Researcher: The target is a Dna2/Cas4 domain-containing protein from Nitrososphaerota: MLGTRNFHKLIEDELIRISKNLELHYDSNNIHVLEIARCSRLSYFERMDPLTDEFSNAVSSIFKNSLRKMLNGITREYKIEDLSIFATVDLIIDNDLIINFVPVSEIPKGPHPNDLLYTNACMFIFEKESGFVVYFSPEGKFTEFNVIKSKRMFEQVVRRARILHLLLKEKKTPVVEPSELCFSCKYFQRCFGQQKESEHLLDNIFGIGNKN

The starting design is a 93-residue minibinder: EEISEEEFIEERLEDADEYLEKFIEYLEEQGVSLDAEESIENREIEVFRSSDSDDKTAYVVYFYSDELRNLQIFLQLDEDGILQELFWFLDIQ

The predicted pose of the binder on its target:
Amino acid sequence: MLGTRNFHKLIEDELIRISKNLELHYDSNNIHVLEIARCSRLSYFERMDPLTDEFSNAVSSIFKNSLRKMLNGITREYKIEDLSIFATVDLIIDNDLIINFVPVSEIPKGPHPNDLLYTNACMFIFEKESGFVVYFSPEGKFTEFNVIKSKRMFEQVVRRARILHLLLKEKKTPVVEPSELCFSCKYFQRCFGQQKESEHLLDNIFGIGNKN
Amino acid sequence: EEISEEEFIEERLEDADEYLEKFIEYLEEQGVSLDAEESIENREIEVFRSSDSDDKTAYVVYFYSDELRNLQIFLQLDEDGILQELFWFLDIQ
């Protein structure tokens, strides 16, 4: 049945395994801002029934974690009753300015909303008034976007955290939050599997690919 | 004569309001009822410019609902008012 070892796949699998070495708490009472600032269903599946990452995602994760470690990234806890929300910043300059780095294949024209939500949460939890999201590419291009601290956005962070906390405790899958990011999500099949209408739905709402 | 920055921002807000109304139709099909007027009255906008280029501007409009307090809708528009990204978060249940 089994032939000779496939060294390409062995190397690929090992790097994917290494990339999963994230400091995520298995306790449902501990939630990271990364899990709040993305699709709740993705965060639920990553905890309750994870699939294997794609190799490109693993490489990006290894790079970002290495950068954060080299910059001495700092994590702070924000506690609400029995729920702990953890936020990690990549760099703080002059004890004043928060900077979060996002590796990308292409520099975006504007910041992605999930990164704005993430950085806003960091600004509130770290009690800093200045923040930037920096997108950078393998070609050495980068751009930065100033993030305005928003109390309303942080209230959403807290609400999302409480709801995810409850759903994890009750083992209930969150509702679908369709976006253009779903096309690259490893859980796309679970959310939209046998429904060709899911592709129609995303195209109708977001106009991805059909208007070009 | 040139249009002021404030007038230009108001035009992008009007564009975002139109996109919101279309998205509300989708939400209603999903069983979520949102009052467009209330959300429009509570909207916020941020303007983003790259530090390396003054030719590219992004307008991000945030819509909130006091009735659906766990709802947040993000619309990103370019300089011509064309929708580039739409994200929303609604954790019901």

Where do they meet?

Modeller: The binder's sheet covers a hydrophobic patch around target Pro113, Leu116, Phe145 and Met153, bordered by Lys109, Arg152 and Arg160. Its tail lies by target Ile163, and its first helix meets target Ile205. All structures and binding effects here are computed, not measured.

Researcher: What do K22R, D55E and F87M do?

Modeller: They make a better predicted binder, which becomes the running best. In strand 2, Glu55 forms a salt bridge to target Lys109 that the shorter aspartate lacks. Met87 keeps phenylalanine's contacts with target Pro113 and Leu181, while Arg22 grazes target Ile205. The bridge plausibly helps, but no edit is isolated.

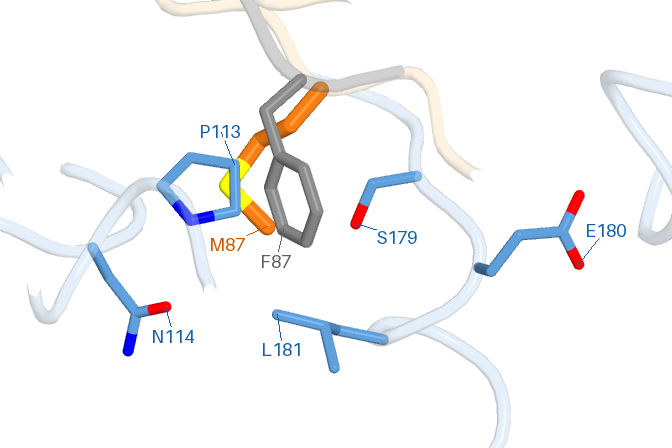
F87M near target Pro113 and Leu181, with the old side chain gray, the new one orange and target residues blue. Here and below, any dashes link polar atoms that lie close in one sampled model; a bond that most other predictions lack is treated as absent in the text.

Researcher: And E41D, E44Q and L83Q?

Modeller: These are expected to reduce affinity sharply. In the running best, Glu44 hydrogen-bonds to target Ser150, both glutamates lie by target Arg152, and Leu83 rests against target Phe206. The variant cannot be placed reliably, so weaker charge pairing and lost hydrophobic packing are only possible causes.

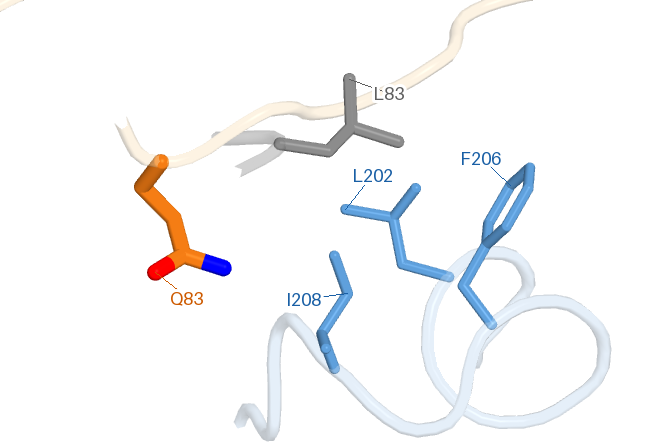
L83Q overlaid on the earlier pose, near target Phe206 and Ile208.

Researcher: What about R43N, F48V and D91V?

Modeller: That variant is a far poorer predicted binder, with no dependable pose. Binder Arg43 only brushes the target, but Phe48 covers target Pro111, Leu116 and Phe145, and Asp91 pairs with target Arg160. Valine supplies neither the broad ring nor the charge, and either loss could matter.

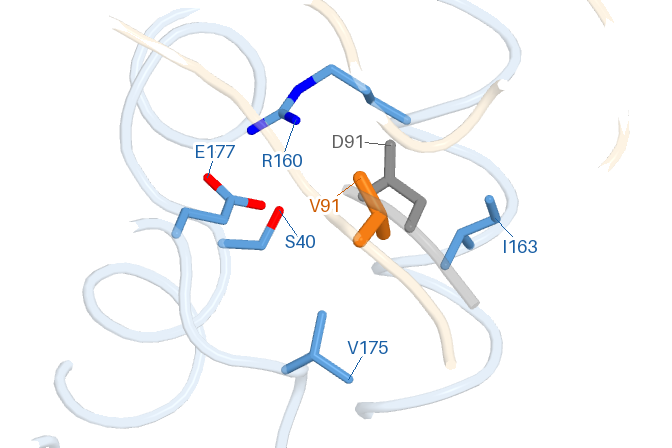
D91V beside target Ser40, Arg160 and Ile163.

Researcher: How does D91E fare alone?

Modeller: It is expected to reduce affinity. This tail residue keeps its salt bridge to target Arg160, but its hydrogen bond moves from target Ser40 to Gln156. Binder Phe63 also loses target Met153, and binder Gln93 loses target Ile163. With charge unchanged, the extra length probably disturbs the fit.

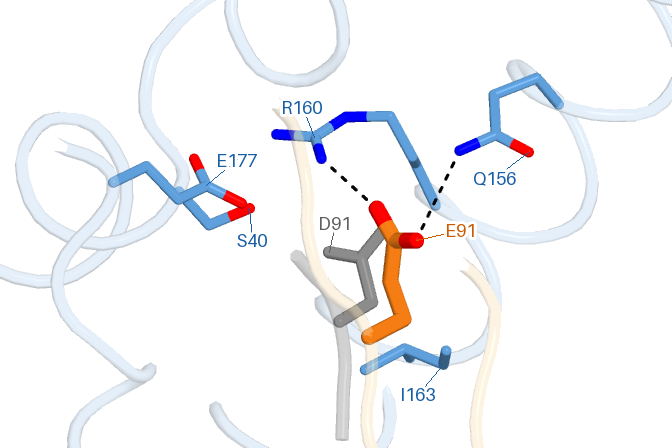
D91E among target Ser40, Gln156 and Arg160.

Researcher: What follows from E46K, N70P and F89L?

Modeller: A much poorer predicted binder, whose placement is uncertain. Before the edits, Glu46 hydrogen-bonds to the backbone of target Ile148, Asn70 bonds to target Gln156, and Phe89 nestles among target Arg38, Leu117 and Arg160. Charge reversal, proline within a strand and a smaller hydrophobic group could each be responsible.

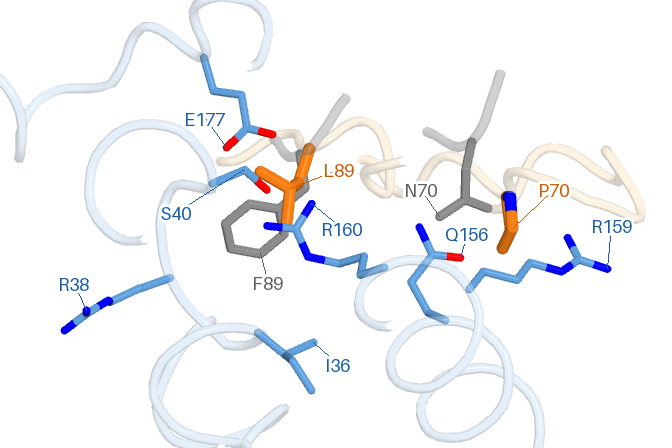
F89L and N70P overlaid on the earlier pose, near target Arg38, Gln156 and Arg160.

Researcher: And T57S, Y59T and I92P?

Modeller: Together they are expected to enhance affinity greatly, and all enter the running best. In strand 2, Ser57 keeps threonine's bond to the backbone of target Lys109, while Thr59 gives up tyrosine's packing on target Pro113 and only skims Leu116. Binder position 92 shifts from target Val175 to Ile163. Elsewhere, binder Ser51 gains a backbone hydrogen bond to target Thr143 and binder Asp52 meets target Ile107, although binder Asp91 loses target Ser40. Proline may steady the tail by restricting its backbone, but the credit cannot be divided.

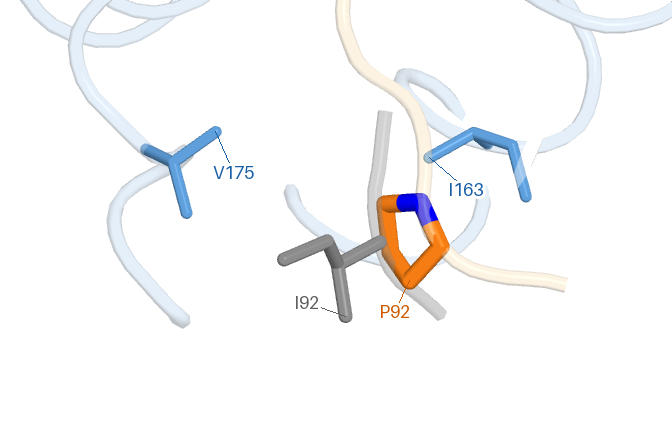
I92P beside target Ile163 and Val175.

Researcher: What does Q93N do?

Modeller: It gives a better predicted binder and is carried forward. At the binder's tip, glutamine hardly reaches target Ile163, whereas asparagine lies against both Ile163 and Leu167. Binder Asp91 also gains contact with target Arg159. The shorter amide seems to seat the tail more snugly along this target helix.

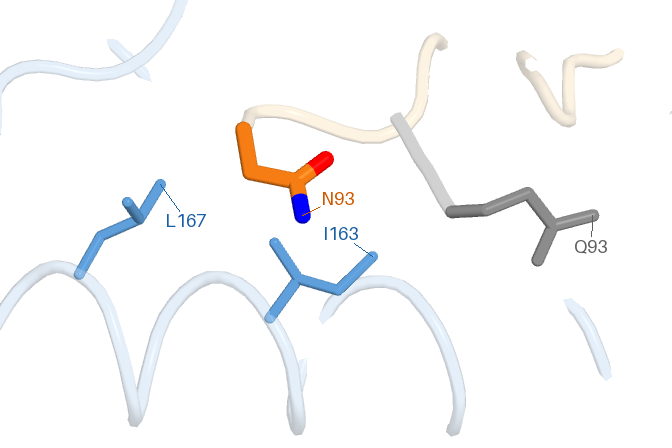
Q93N near target Ile163 and Leu167, with the old binder overlaid on the new pose.

Researcher: And F23L, in the first helix?

Modeller: Predicted affinity is essentially unchanged, so the running best keeps Phe23. Leucine touches target Ile208 instead of Ile205, which binder Tyr26 picks up. One hydrophobic contact apparently substitutes for another.

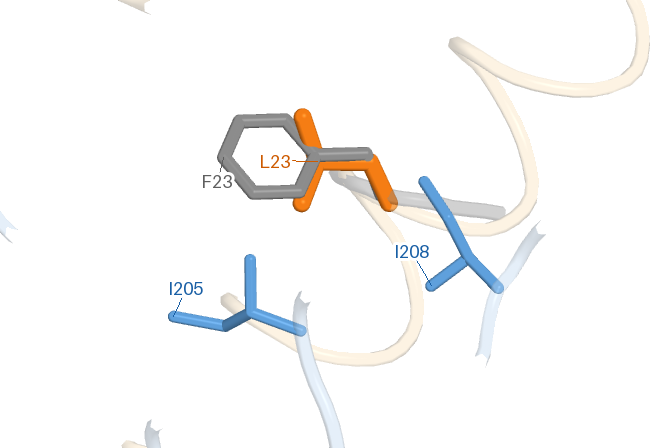
F23L beside target Ile205 and Ile208.

Researcher: How about S50F, Q72L and I73V?

Modeller: The variant is a poorer predicted binder. Phe50 adds target Lys109 and Thr143 to serine's contact with Phe145, Leu72 adds target Leu117, and binder position 73 still has no lasting contact. However, binder Ser51 loses its hydrogen bonding to target Thr143, and binder Asp52 leaves target Ile107. Those loop losses may outweigh the added packing.

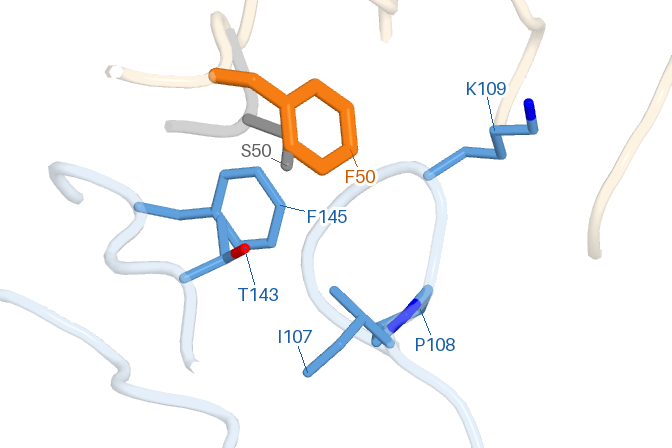
S50F near target Lys109, Thr143 and Phe145.

Researcher: What if S50F comes with Q84L and W88Y?

Modeller: That combination is expected to reduce affinity. Phe50 now meets target Pro111 and Leu116 as well as Phe145, Leu84 makes fuller contact with target Lys109, and Tyr88 retains tryptophan's bond to the backbone of target Pro178. Binder Asn42 and Glu44 lose hydrogen bonds to target Arg152 and Ser150, respectively, which may contribute.

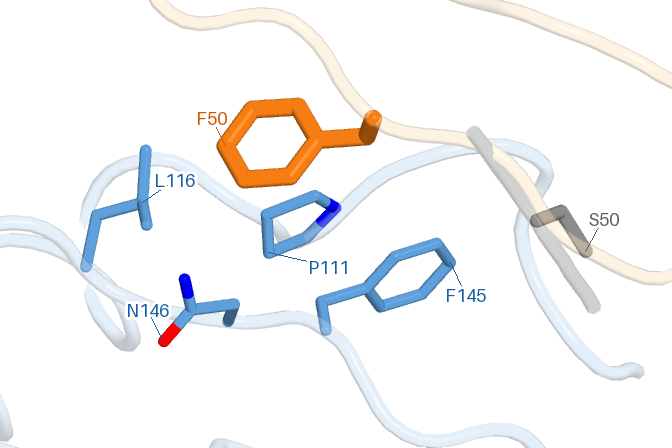
S50F near target Pro111, Leu116 and Phe145, with the old binder overlaid on the new pose.

Researcher: And S50F with S51K and Q72L?

Modeller: A poorer predicted binder results. Phe50 trades target Phe145 for Lys109 and Thr143, and Leu72 again reaches target Leu117. Where binder Ser51 hydrogen-bonds to target Thr143 and Glu144, lysine merely brushes Glu144. Binder Asp52 loses its packing, and binder Asp78 its salt bridge to target Lys109, suggesting a looser fit along this edge.

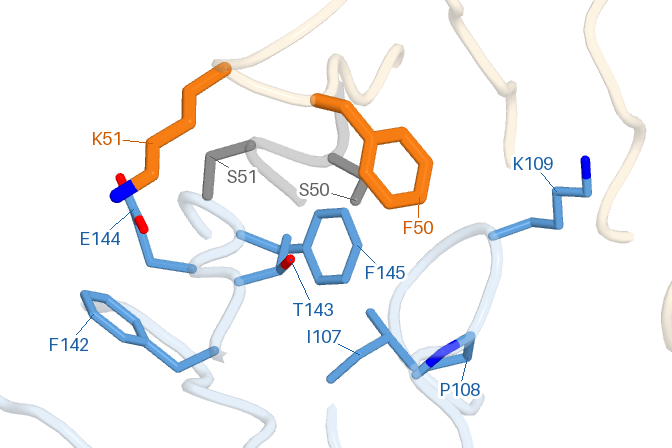
S50F and S51K beside target Lys109, Thr143 and Glu144.

Researcher: What happens with F48M, M87S and W88K?

Modeller: They are expected to reduce affinity. Met48 loses the ring's contact with target Phe145, and the small Ser87 no longer reaches target Leu181, though Lys88 preserves the bond to the backbone of target Pro178. Binder Ser51 also lets go of target Thr143. Thinner hydrophobic coverage is a plausible cause.

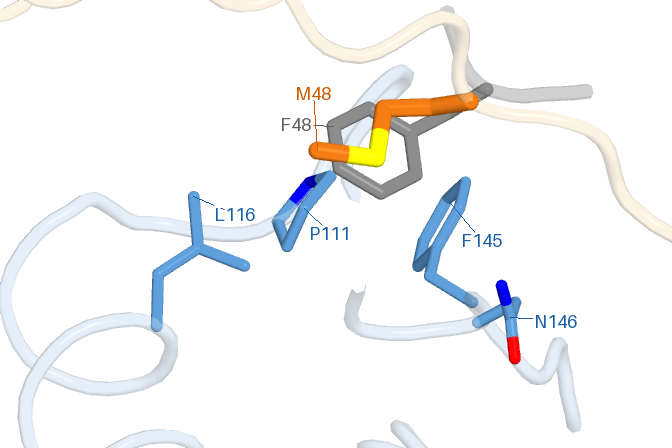
F48M among target Pro111, Leu116 and Phe145.

Researcher: What does S50F do by itself?

Modeller: Alone, it makes a poorer predicted binder, so Ser50 stays. Either side chain contacts target Phe145, but with phenylalanine, binder Ser51 and Asp52 lose target Thr143 and Ile107. The ring sits differently across the variants containing it, yet all fall behind, suggesting that this end of strand 1 has little room for bulk.

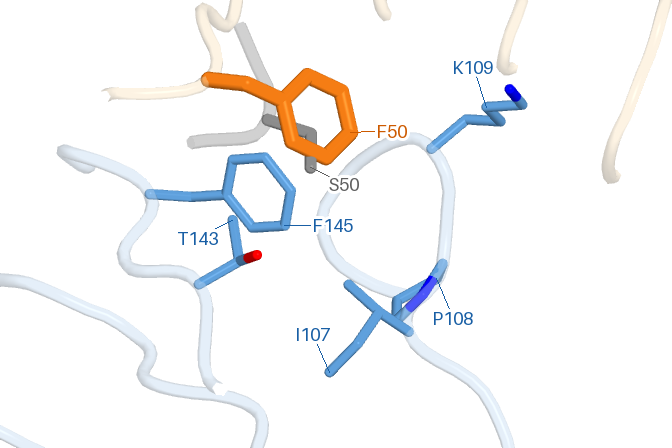
S50F near target Ile107, Thr143 and Phe145.

Researcher: And F23V, E46Q and Q76E?

Modeller: Expected affinity stays about level, and the running best stands. Val23 meets target Phe206 in place of Ile205. Gln46 keeps the bond to the backbone of target Ile148, which apparently needs no negative charge. Glu76 still bonds to the target backbone at Gly110 but no longer at Pro111, consistent with losing glutamine's hydrogen-bond donor.

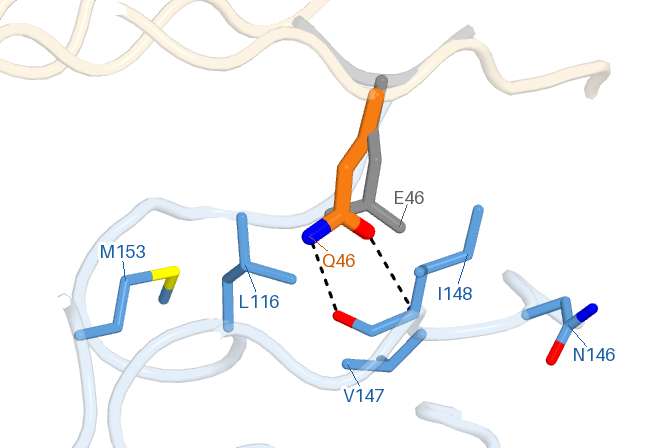
E46Q beside target Val147 and Ile148.

Researcher: What about E44M, E46L and E55L?

Modeller: These are expected to reduce affinity severely, and no trustworthy pose emerges. The original glutamates bond to target Ser150, the Ile148 backbone and Lys109, respectively. Hydrophobic side chains cannot replace those hydrogen bonds or the salt bridge, which probably accounts for the decline.

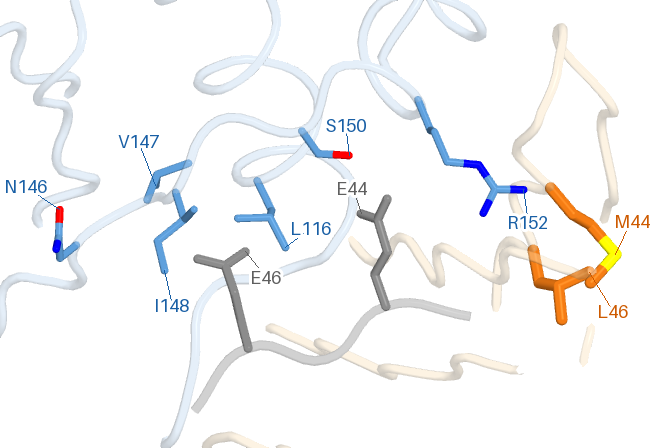
E46L and E44M overlaid on the earlier pose, near target Ile148 and Ser150.

Researcher: How do E55D, E85R and P92I fare?

Modeller: They yield a far poorer predicted binder that cannot be positioned with confidence. In the running best, Glu55 pairs with target Lys109, Glu85 hydrogen-bonds to target His112, and Pro92 sits against target Ser40, Ile163 and Leu167. The variant undoes two retained edits and reverses a charge, so reach, tail rigidity or electrostatics could each be involved.

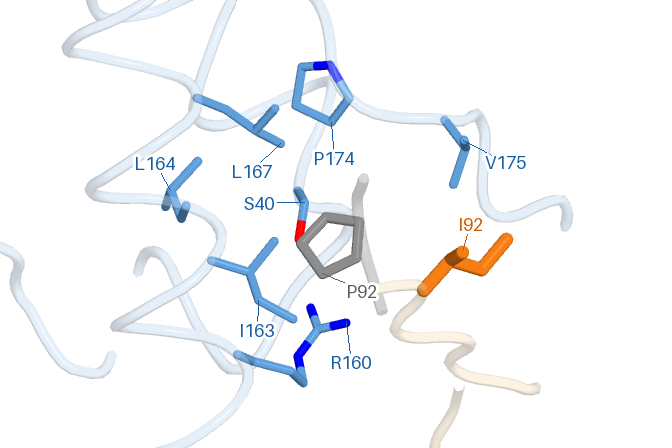
P92I overlaid on the earlier pose, near target Ser40, Ile163 and Leu167.

Researcher: Which design is best overall?

Modeller: The one carrying K22R, D55E, T57S, Y59T, F87M, I92P and Q93N, a far better predicted binder than the start, with a confidently modelled interface: EEISEEEFIEERLEDADEYLERFIEYLEEQGVSLDAEESIENREIEVFRSSDSDEKSATVVYFYSDELRNLQIFLQLDEDGILQELMWFLDPN

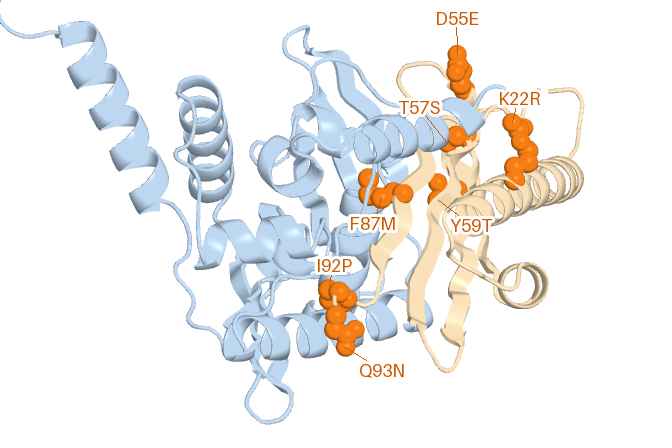
The final complex, with the target pale blue, the binder pale orange and side chains that differ from the start as orange spheres.

Researcher: What does this target want from a binder?

Modeller: The predictions favor a hydrophobic sheet face, with binder Phe48, Phe74, Met87 and Phe89 covering the region around target Pro113 and Leu116. Around it they favor polar partners: binder Glu44 for target Ser150, glutamate or glutamine at binder position 46 for the target backbone, Glu55 for target Lys109, and Glu85 for target His112. Those preferences rest on modelled contacts and grouped edits.

Single edits support a small Ser50, beside the binder's hydrogen-bonding Ser51, and the shorter Asp91 and Asn93, which flank Pro92 against target Ile163. Binder position 23 appears to tolerate other hydrophobic residues. The changes to avoid, by these predictions, are a bulky ring at binder position 50, a longer acid at 91, and combinations that shrink the central phenylalanines or make the rim's glutamates hydrophobic or positive.